# Side-chain swaps in a nanobody designed against YoeB

The target was the putative mRNA interferase YoeB from Bacteroidota.

Target sequence: MIFEIDYTFEALEDIEKLKNTGNKVVLKKLFSLIQELKHHPETGTGKPERLKHYQQNTWSRRIDKKNRLVYLIDGTKIVVTILGAYGHYGDK

Starting nanobody, numbered sequentially along the chain: QVQLVESGGGLVQAGGSLRLSCAASGFPVSPNIMAWYRQAPGKQRELVAAIFRGGSQNYADFVKGRFTISRGNAKNTVYLQMNSLSVEDTAVYYCATLMPGPDDDLDLYWGQGTQVTVSS

Structure prediction before any mutation:
């Protein structure tokens, strides 16, 4: 099963922030995580964790020490939506 | 091969309107994520508008209802209708899509940009 990847406006802004840091290691990790999400959104690298305080099926993975990838899994539509990719999304 | 070609920029008086076009090849604009960014001289590039896989549209706060992003699927083209333009909207406008690159990077694929100049 291959999930399609969608993004929110905030996620696109977060990706631009990451690109502006010039840190290619972070960008390569983000790309790798997104490729995993297409195939196995609940398992893999970055310590996948379901965020139970969200009503919807929302998960996080670690990009690096500073940044988390937060995403919503819709198993019915077979879509993963990236909600945030910069900082500790969902701490606030 | 992903390619994006922007057009429709030019000189316009403040309060005027302009419609930008982005012709895409190598992928269908629908249902892929399409966005417009802009960059003024000496400033960082900023997201202006995006249209997402579900068809929803979002805009930066500074747009304030003045711009509209849309897809023309028959022409594989994305548009940005810009109304009530002000001098602060002067920038190069770039069409972009988010595609995975083959070299282990997450890339926004960009067009060459089209210049929008708003005179007072």

All structures and effects on binding described here were predicted by computer, not measured.

## Design 1: D104G

The CDR3 swap D104G was predicted to be neutral, so the starting design stayed in place. The binder's Asp104 had rested against target Phe31, whereas glycine only grazed Phe31 and Lys28. Elsewhere, binder Ile33 and Leu98 picked up target Leu12 and Ile15, respectively, while binder Leu106 lost target Ile34. Either the aspartate contributed little or these shifts offset its loss.

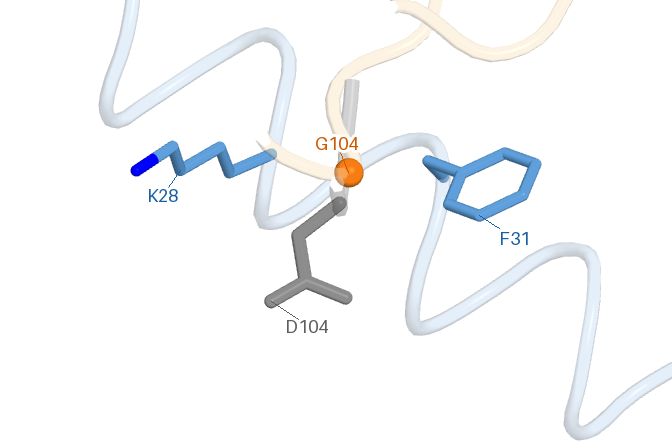
D104G beside target Lys28 and Phe31, with the old side chain in gray, the new residue in orange and target residues in blue. Each close-up shows one of several predicted models, with close polar atoms joined by dashes; the text counts only contacts that most of the models share.

## Design 2: Y59V and D107E

With Y59V in CDR2 and D107E in CDR3, predicted binding was stronger, and this became the best design so far. Binder position 59 only brushed target Phe9 as either tyrosine or valine, and Glu107 kept the aspartate's salt bridge to target Lys19. Binder Ala60 gained contact with Phe9, while binder Leu106 lost target Leu30 and Ile34. The longer acid may have reached the lysine more comfortably, but the contacts offered no clear explanation, and neither swap was tested alone.

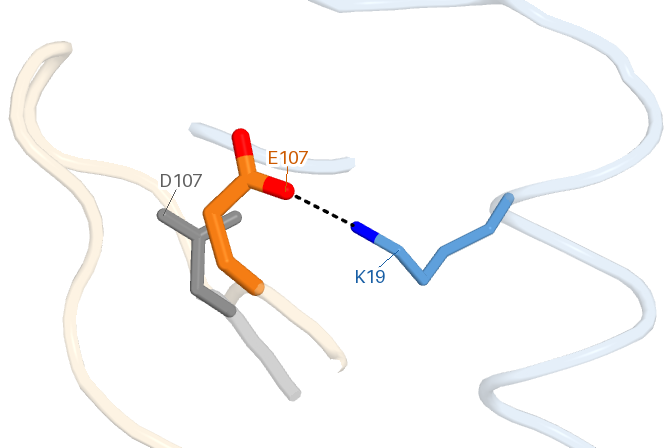
D107E beside target Lys19.

## Design 3: D105W

D105W in CDR3 was predicted to diminish binding and was dropped. Tryptophan kept the aspartate's contact with target Leu27 and also lay against target Lys24, and binder Ala50 met target Phe9. However, the salt bridge between binder Glu107 and target Lys19 disappeared. A bulky, uncharged ring probably suited this lysine-rich patch less well than an acid did.

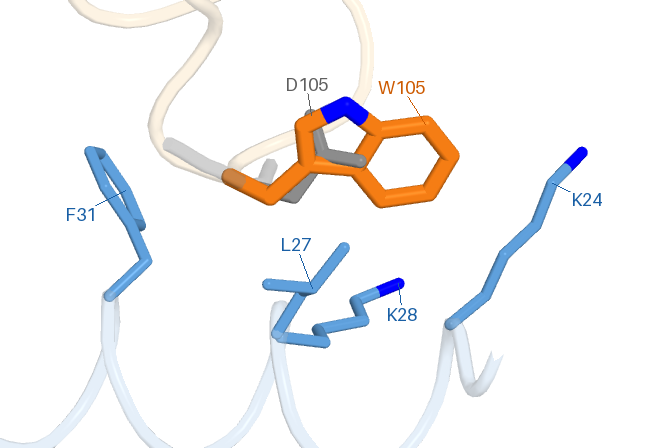
D105W among target Lys24, Leu27, Lys28 and Phe31.

## Design 4: R53E and D105F

Combining R53E in CDR2 with D105F in CDR3 was predicted to be strongly deleterious, and neither was kept. Binder Arg53 had formed a salt bridge with target Glu4 and a backbone hydrogen bond with target Asp6, while binder Asp105 had touched target Leu27. The variant could not be placed reliably on the target, so its contacts were unknown. Repulsion between the new glutamate and the two target acids was a plausible cause, though the phenylalanine may have contributed.

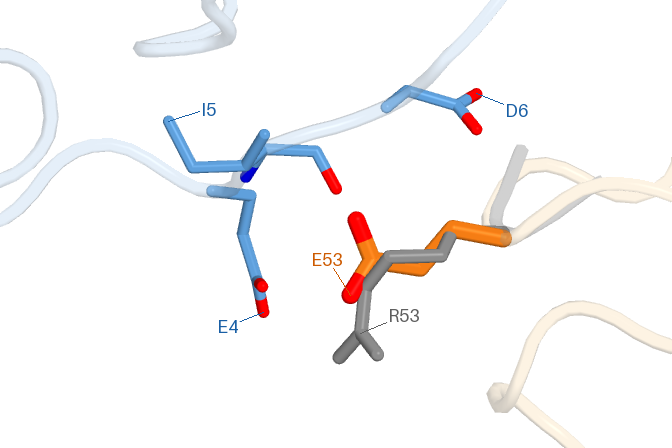
R53E near target Glu4, Ile5 and Asp6, with the variant laid onto the earlier design's pose.

## Design 5: F52I

F52I in CDR2 came out far behind in the prediction and was discarded. The binder's Phe52 had spread across target Tyr7, Thr8, Phe9 and Leu12. Isoleucine held on to Tyr7 and Thr8, but traded Phe9 and Leu12 for Asp6. It seemingly gave up hydrophobic contact for little in return, since its side chain could not hydrogen bond to the acid.

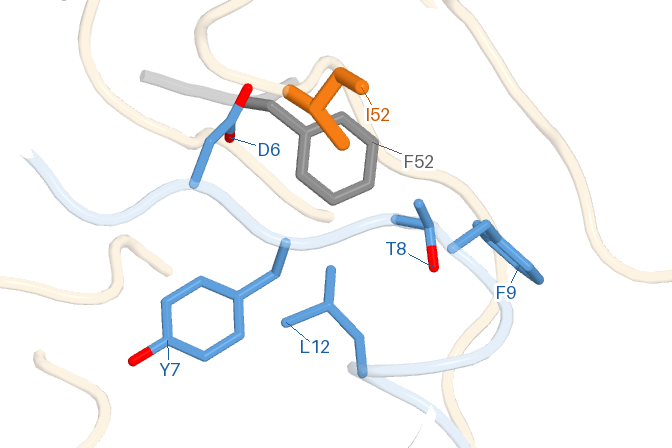
F52I with target Asp6, Tyr7, Thr8, Phe9 and Leu12.

## Design 6: R53D

Predicted binding was much weaker with R53D, so the arginine stayed. It had paired with target Glu4 and lain against target Asp6, and without it no dependable binding arrangement emerged. Here an acid at binder position 53 was enough by itself to undo the modelled complex. That supported the idea that this acidic target strand repelled negative charge.

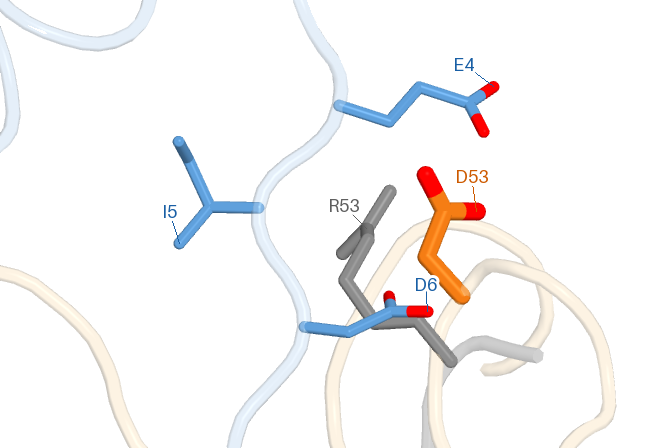
R53D with target Glu4, Ile5 and Asp6.

## Design 7: D105E

D105E was predicted to boost binding and joined Y59V and D107E in the best design so far. Like the aspartate, binder Glu105 touched target Leu27, but it also formed salt bridges with target Lys19 and Lys24. One extra methylene apparently brought the charge within reach of both lysines. Tryptophan had also reached Lys24, but with no charge to offer it.

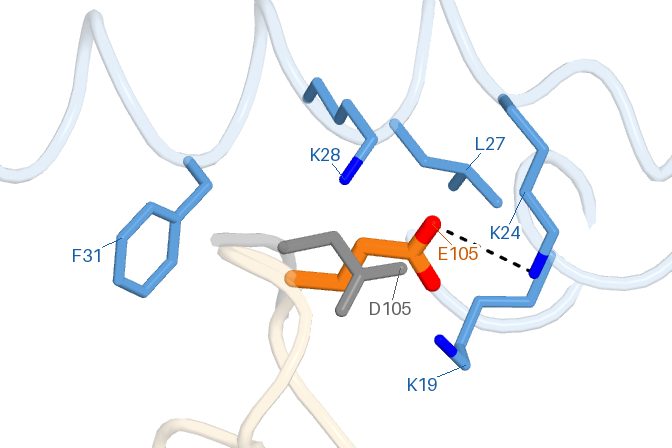
D105E among target Lys19, Lys24, Leu27, Lys28 and Phe31.

## Design 8: L98W

The CDR3 swap L98W came out behind in the prediction and was not carried forward. Binder Leu98 had nestled against target Tyr7 and Ile15. Tryptophan left Tyr7 and extended along the target helix over Leu12, Ile15, Glu16 and Lys19.

Some contacts appeared elsewhere, including a hydrogen bond from binder Tyr37 to target Glu16. But binder Leu47 lost target Leu12, binder Pro100 lost target Phe31, and binder Asp103 lost its backbone hydrogen bond to target Lys28. The large ring may have made room for itself at its neighbors' expense.

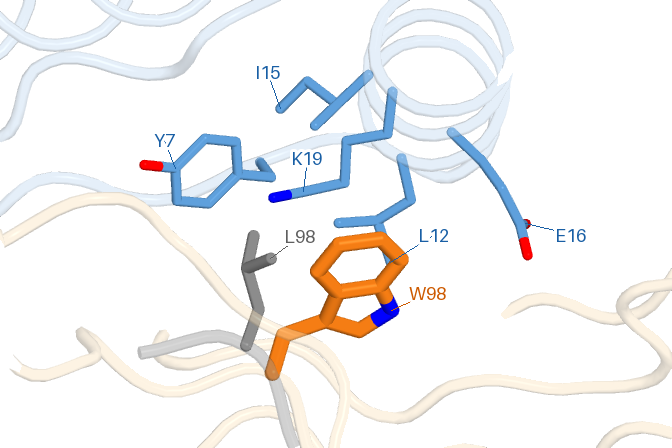
L98W with target Tyr7, Leu12, Ile15, Glu16 and Lys19.

## Design 9: N58H and L106Y

Together, N58H in CDR2 and L106Y in CDR3 were predicted to diminish binding sharply, and both were dropped. Binder His58 touched target Phe9 as the asparagine had. Binder Tyr106 stayed on target Phe31 but lacked the leucine's backbone hydrogen bond to target Lys19.

Backbone hydrogen bonds from binder Gly54 to target Asp6 and from binder Asp103 to target Lys28 also vanished, and binder Arg45 came close to the similarly charged Lys19. This suggested a broad shift in fit, which could not be assigned to either swap.

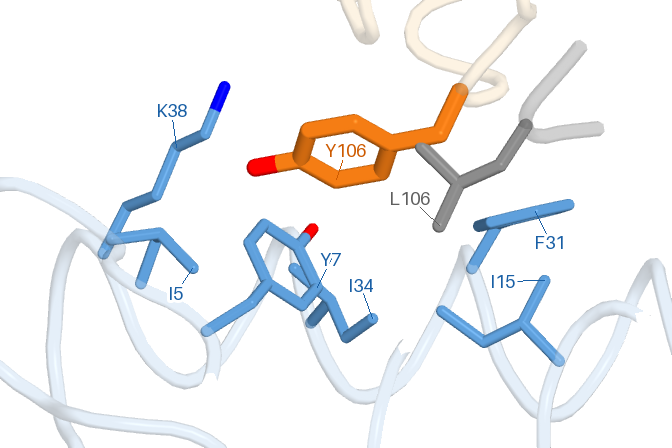
L106Y with target Ile5, Tyr7, Ile15, Phe31, Ile34 and Lys38.

## Design 10: L98I

L98I was predicted to be highly deleterious, so leucine was retained. Isoleucine touched target Leu12 in place of Tyr7 and Ile15, and binder Asp103 and Leu106 lost their backbone hydrogen bonds to target Lys28 and Lys19, respectively. Isoleucine matches leucine in size but branches closer to the backbone. Taken with L98W, this suggested that the position needed a particular shape as well as hydrophobicity.

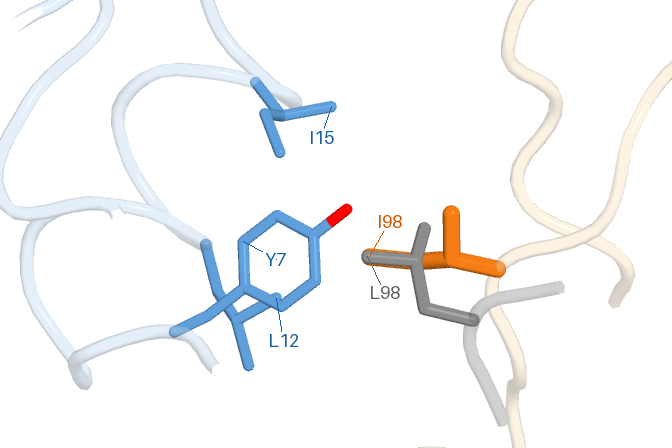
L98I beside target Tyr7, Leu12 and Ile15.

## Design 11: I33R

With I33R in CDR1, predicted binding was far weaker, and the swap was set aside. Binder Ile33 had sat against target Tyr7 and Leu12, whereas the arginine variant yielded no trustworthy placement. A long, charged side chain was probably hard to accommodate on that hydrophobic surface.

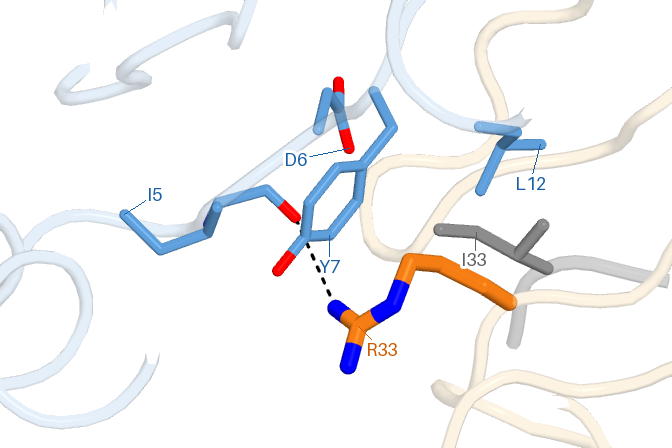
I33R with target Ile5, Asp6, Tyr7 and Leu12.

## Design 12: N58T and E107W

The pair N58T and E107W came out well behind in the prediction, leaving the best design so far unchanged. Binder Thr58 still met target Phe9, while Trp107 lay against target Lys19 without the glutamate's salt bridge. Binder Arg45 again approached Lys19, and binder Arg53, Gly54 and Asp103 lost their backbone hydrogen bonds to the target. New contacts, such as binder Gln44 with target Asn20, evidently did not compensate. Removing an acid near Lys19 may have mattered, but the two swaps were not separated.

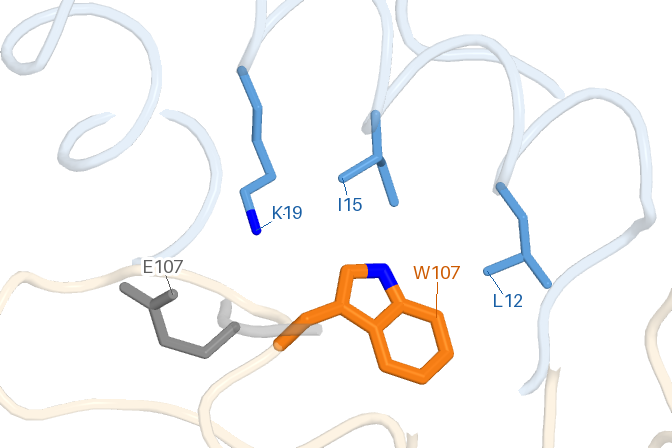
E107W near target Leu12, Ile15 and Lys19.

## Design 13: F52Q

F52Q was predicted to be beneficial and was added to the best design so far. Like isoleucine, glutamine kept target Tyr7 and Thr8 and gave up Phe9 and Leu12, but it also hydrogen bonded to target Asp6. That polar partnership may explain why the two replacements fared so differently. Binder Leu98 and Leu106 also gained target Leu12 and Tyr7, respectively, while binder Arg53 went from a salt bridge to simple contact with target Glu4.

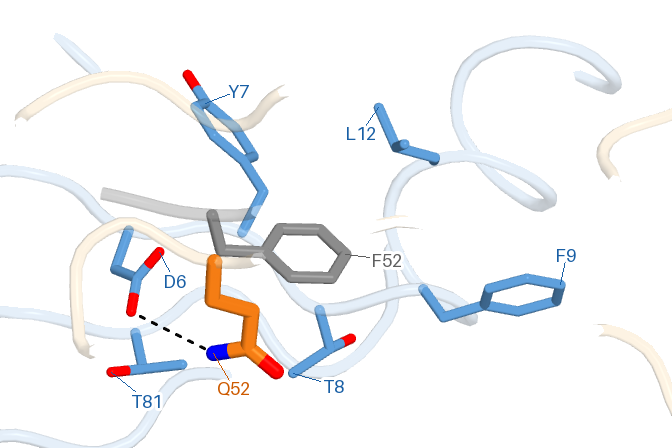
F52Q with target Asp6, Tyr7, Thr8, Phe9, Leu12 and Thr81.

## Design 14: G54K

The CDR2 swap G54K was predicted to diminish binding and was not kept. Lysine preserved the glycine's backbone hydrogen bond to target Asp6, and binder Arg53 regained its salt bridge to target Glu4, although binder Tyr37 lost target Glu16. These contacts did not readily explain the result. Glycine's backbone flexibility may have suited this loop.

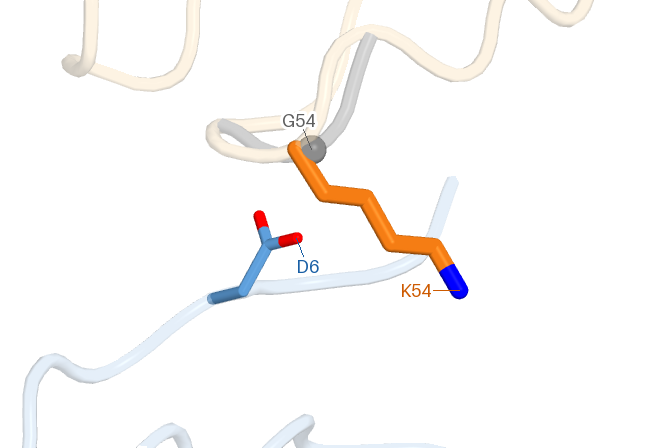
G54K beside target Asp6.

## Design 15: P31R

P31R in CDR1 came out ahead in the prediction and was carried forward. Binder Pro31 had made no consistent contact with the target, whereas arginine formed a salt bridge with target Glu4. The gain likely came from giving that acid a charged partner again, from a position with no contacts to lose.

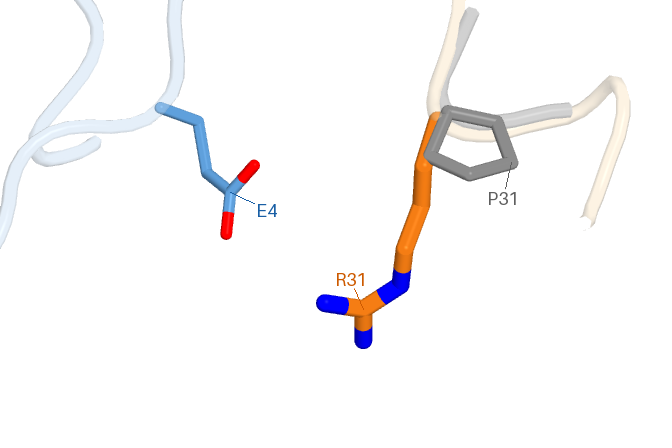
P31R beside target Glu4.

## Design 16: V59L

Predicted binding was essentially unchanged by V59L, so valine stayed. Both side chains only skimmed target Phe9, suggesting that binder position 59 was too peripheral for this small change to matter.

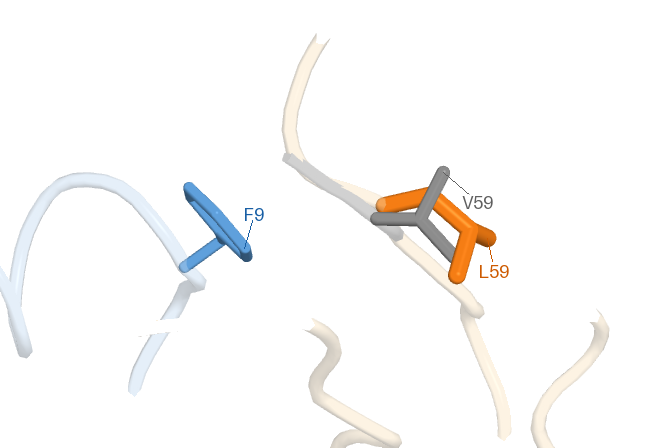
V59L beside target Phe9.

## The final design and what the predictions favored

The overall best was design 15, which carried P31R, F52Q, Y59V, D105E and D107E. Its predicted binding was far stronger than that of the starting nanobody, and its interface was modelled with confidence.

Final sequence: QVQLVESGGGLVQAGGSLRLSCAASGFPVSRNIMAWYRQAPGKQRELVAAIQRGGSQNVADFVKGRFTISRGNAKNTVYLQMNSLSVEDTAVYYCATLMPGPDDELELYWGQGTQVTVSS

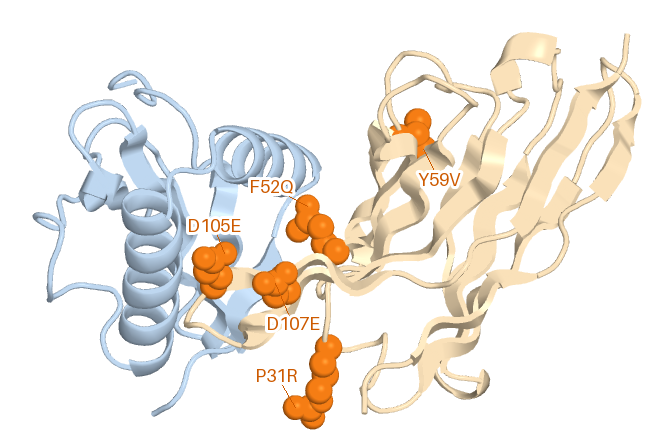
The whole final complex, with the target in pale blue, the binder in pale orange and side chains that differ from the start as orange spheres.

The predictions favored a binder that matched three regions of YoeB. Along the acidic strand bearing target Glu4 and Asp6, they favored arginines at binder positions 31 and 53, a hydrogen-bonding glutamine at 52 and glycine at 54. Over the hydrophobic patch of target Tyr7, Phe9 and Leu12, they favored keeping binder Ile33 and Leu98, with Leu47 and Asn58 also in contact. At target Lys19 and Lys24, they favored glutamate at binder position 105. The case for binder Glu107 was less certain, since it arrived with another swap and its salt bridge was not among the final contacts. Around these regions, binder Tyr37 and Arg45 met target Glu16, and binder Pro100 and Asp104 met target Phe31.

The predictions argued against an acid at binder position 53, arginine at 33, isoleucine at 52, lysine at 54, tryptophan at 105, and a bulkier or differently branched residue at 98. They also tended to disfavor designs that lost the CDR3 backbone hydrogen bonds to target Lys19 and Lys28, even when new contacts appeared elsewhere.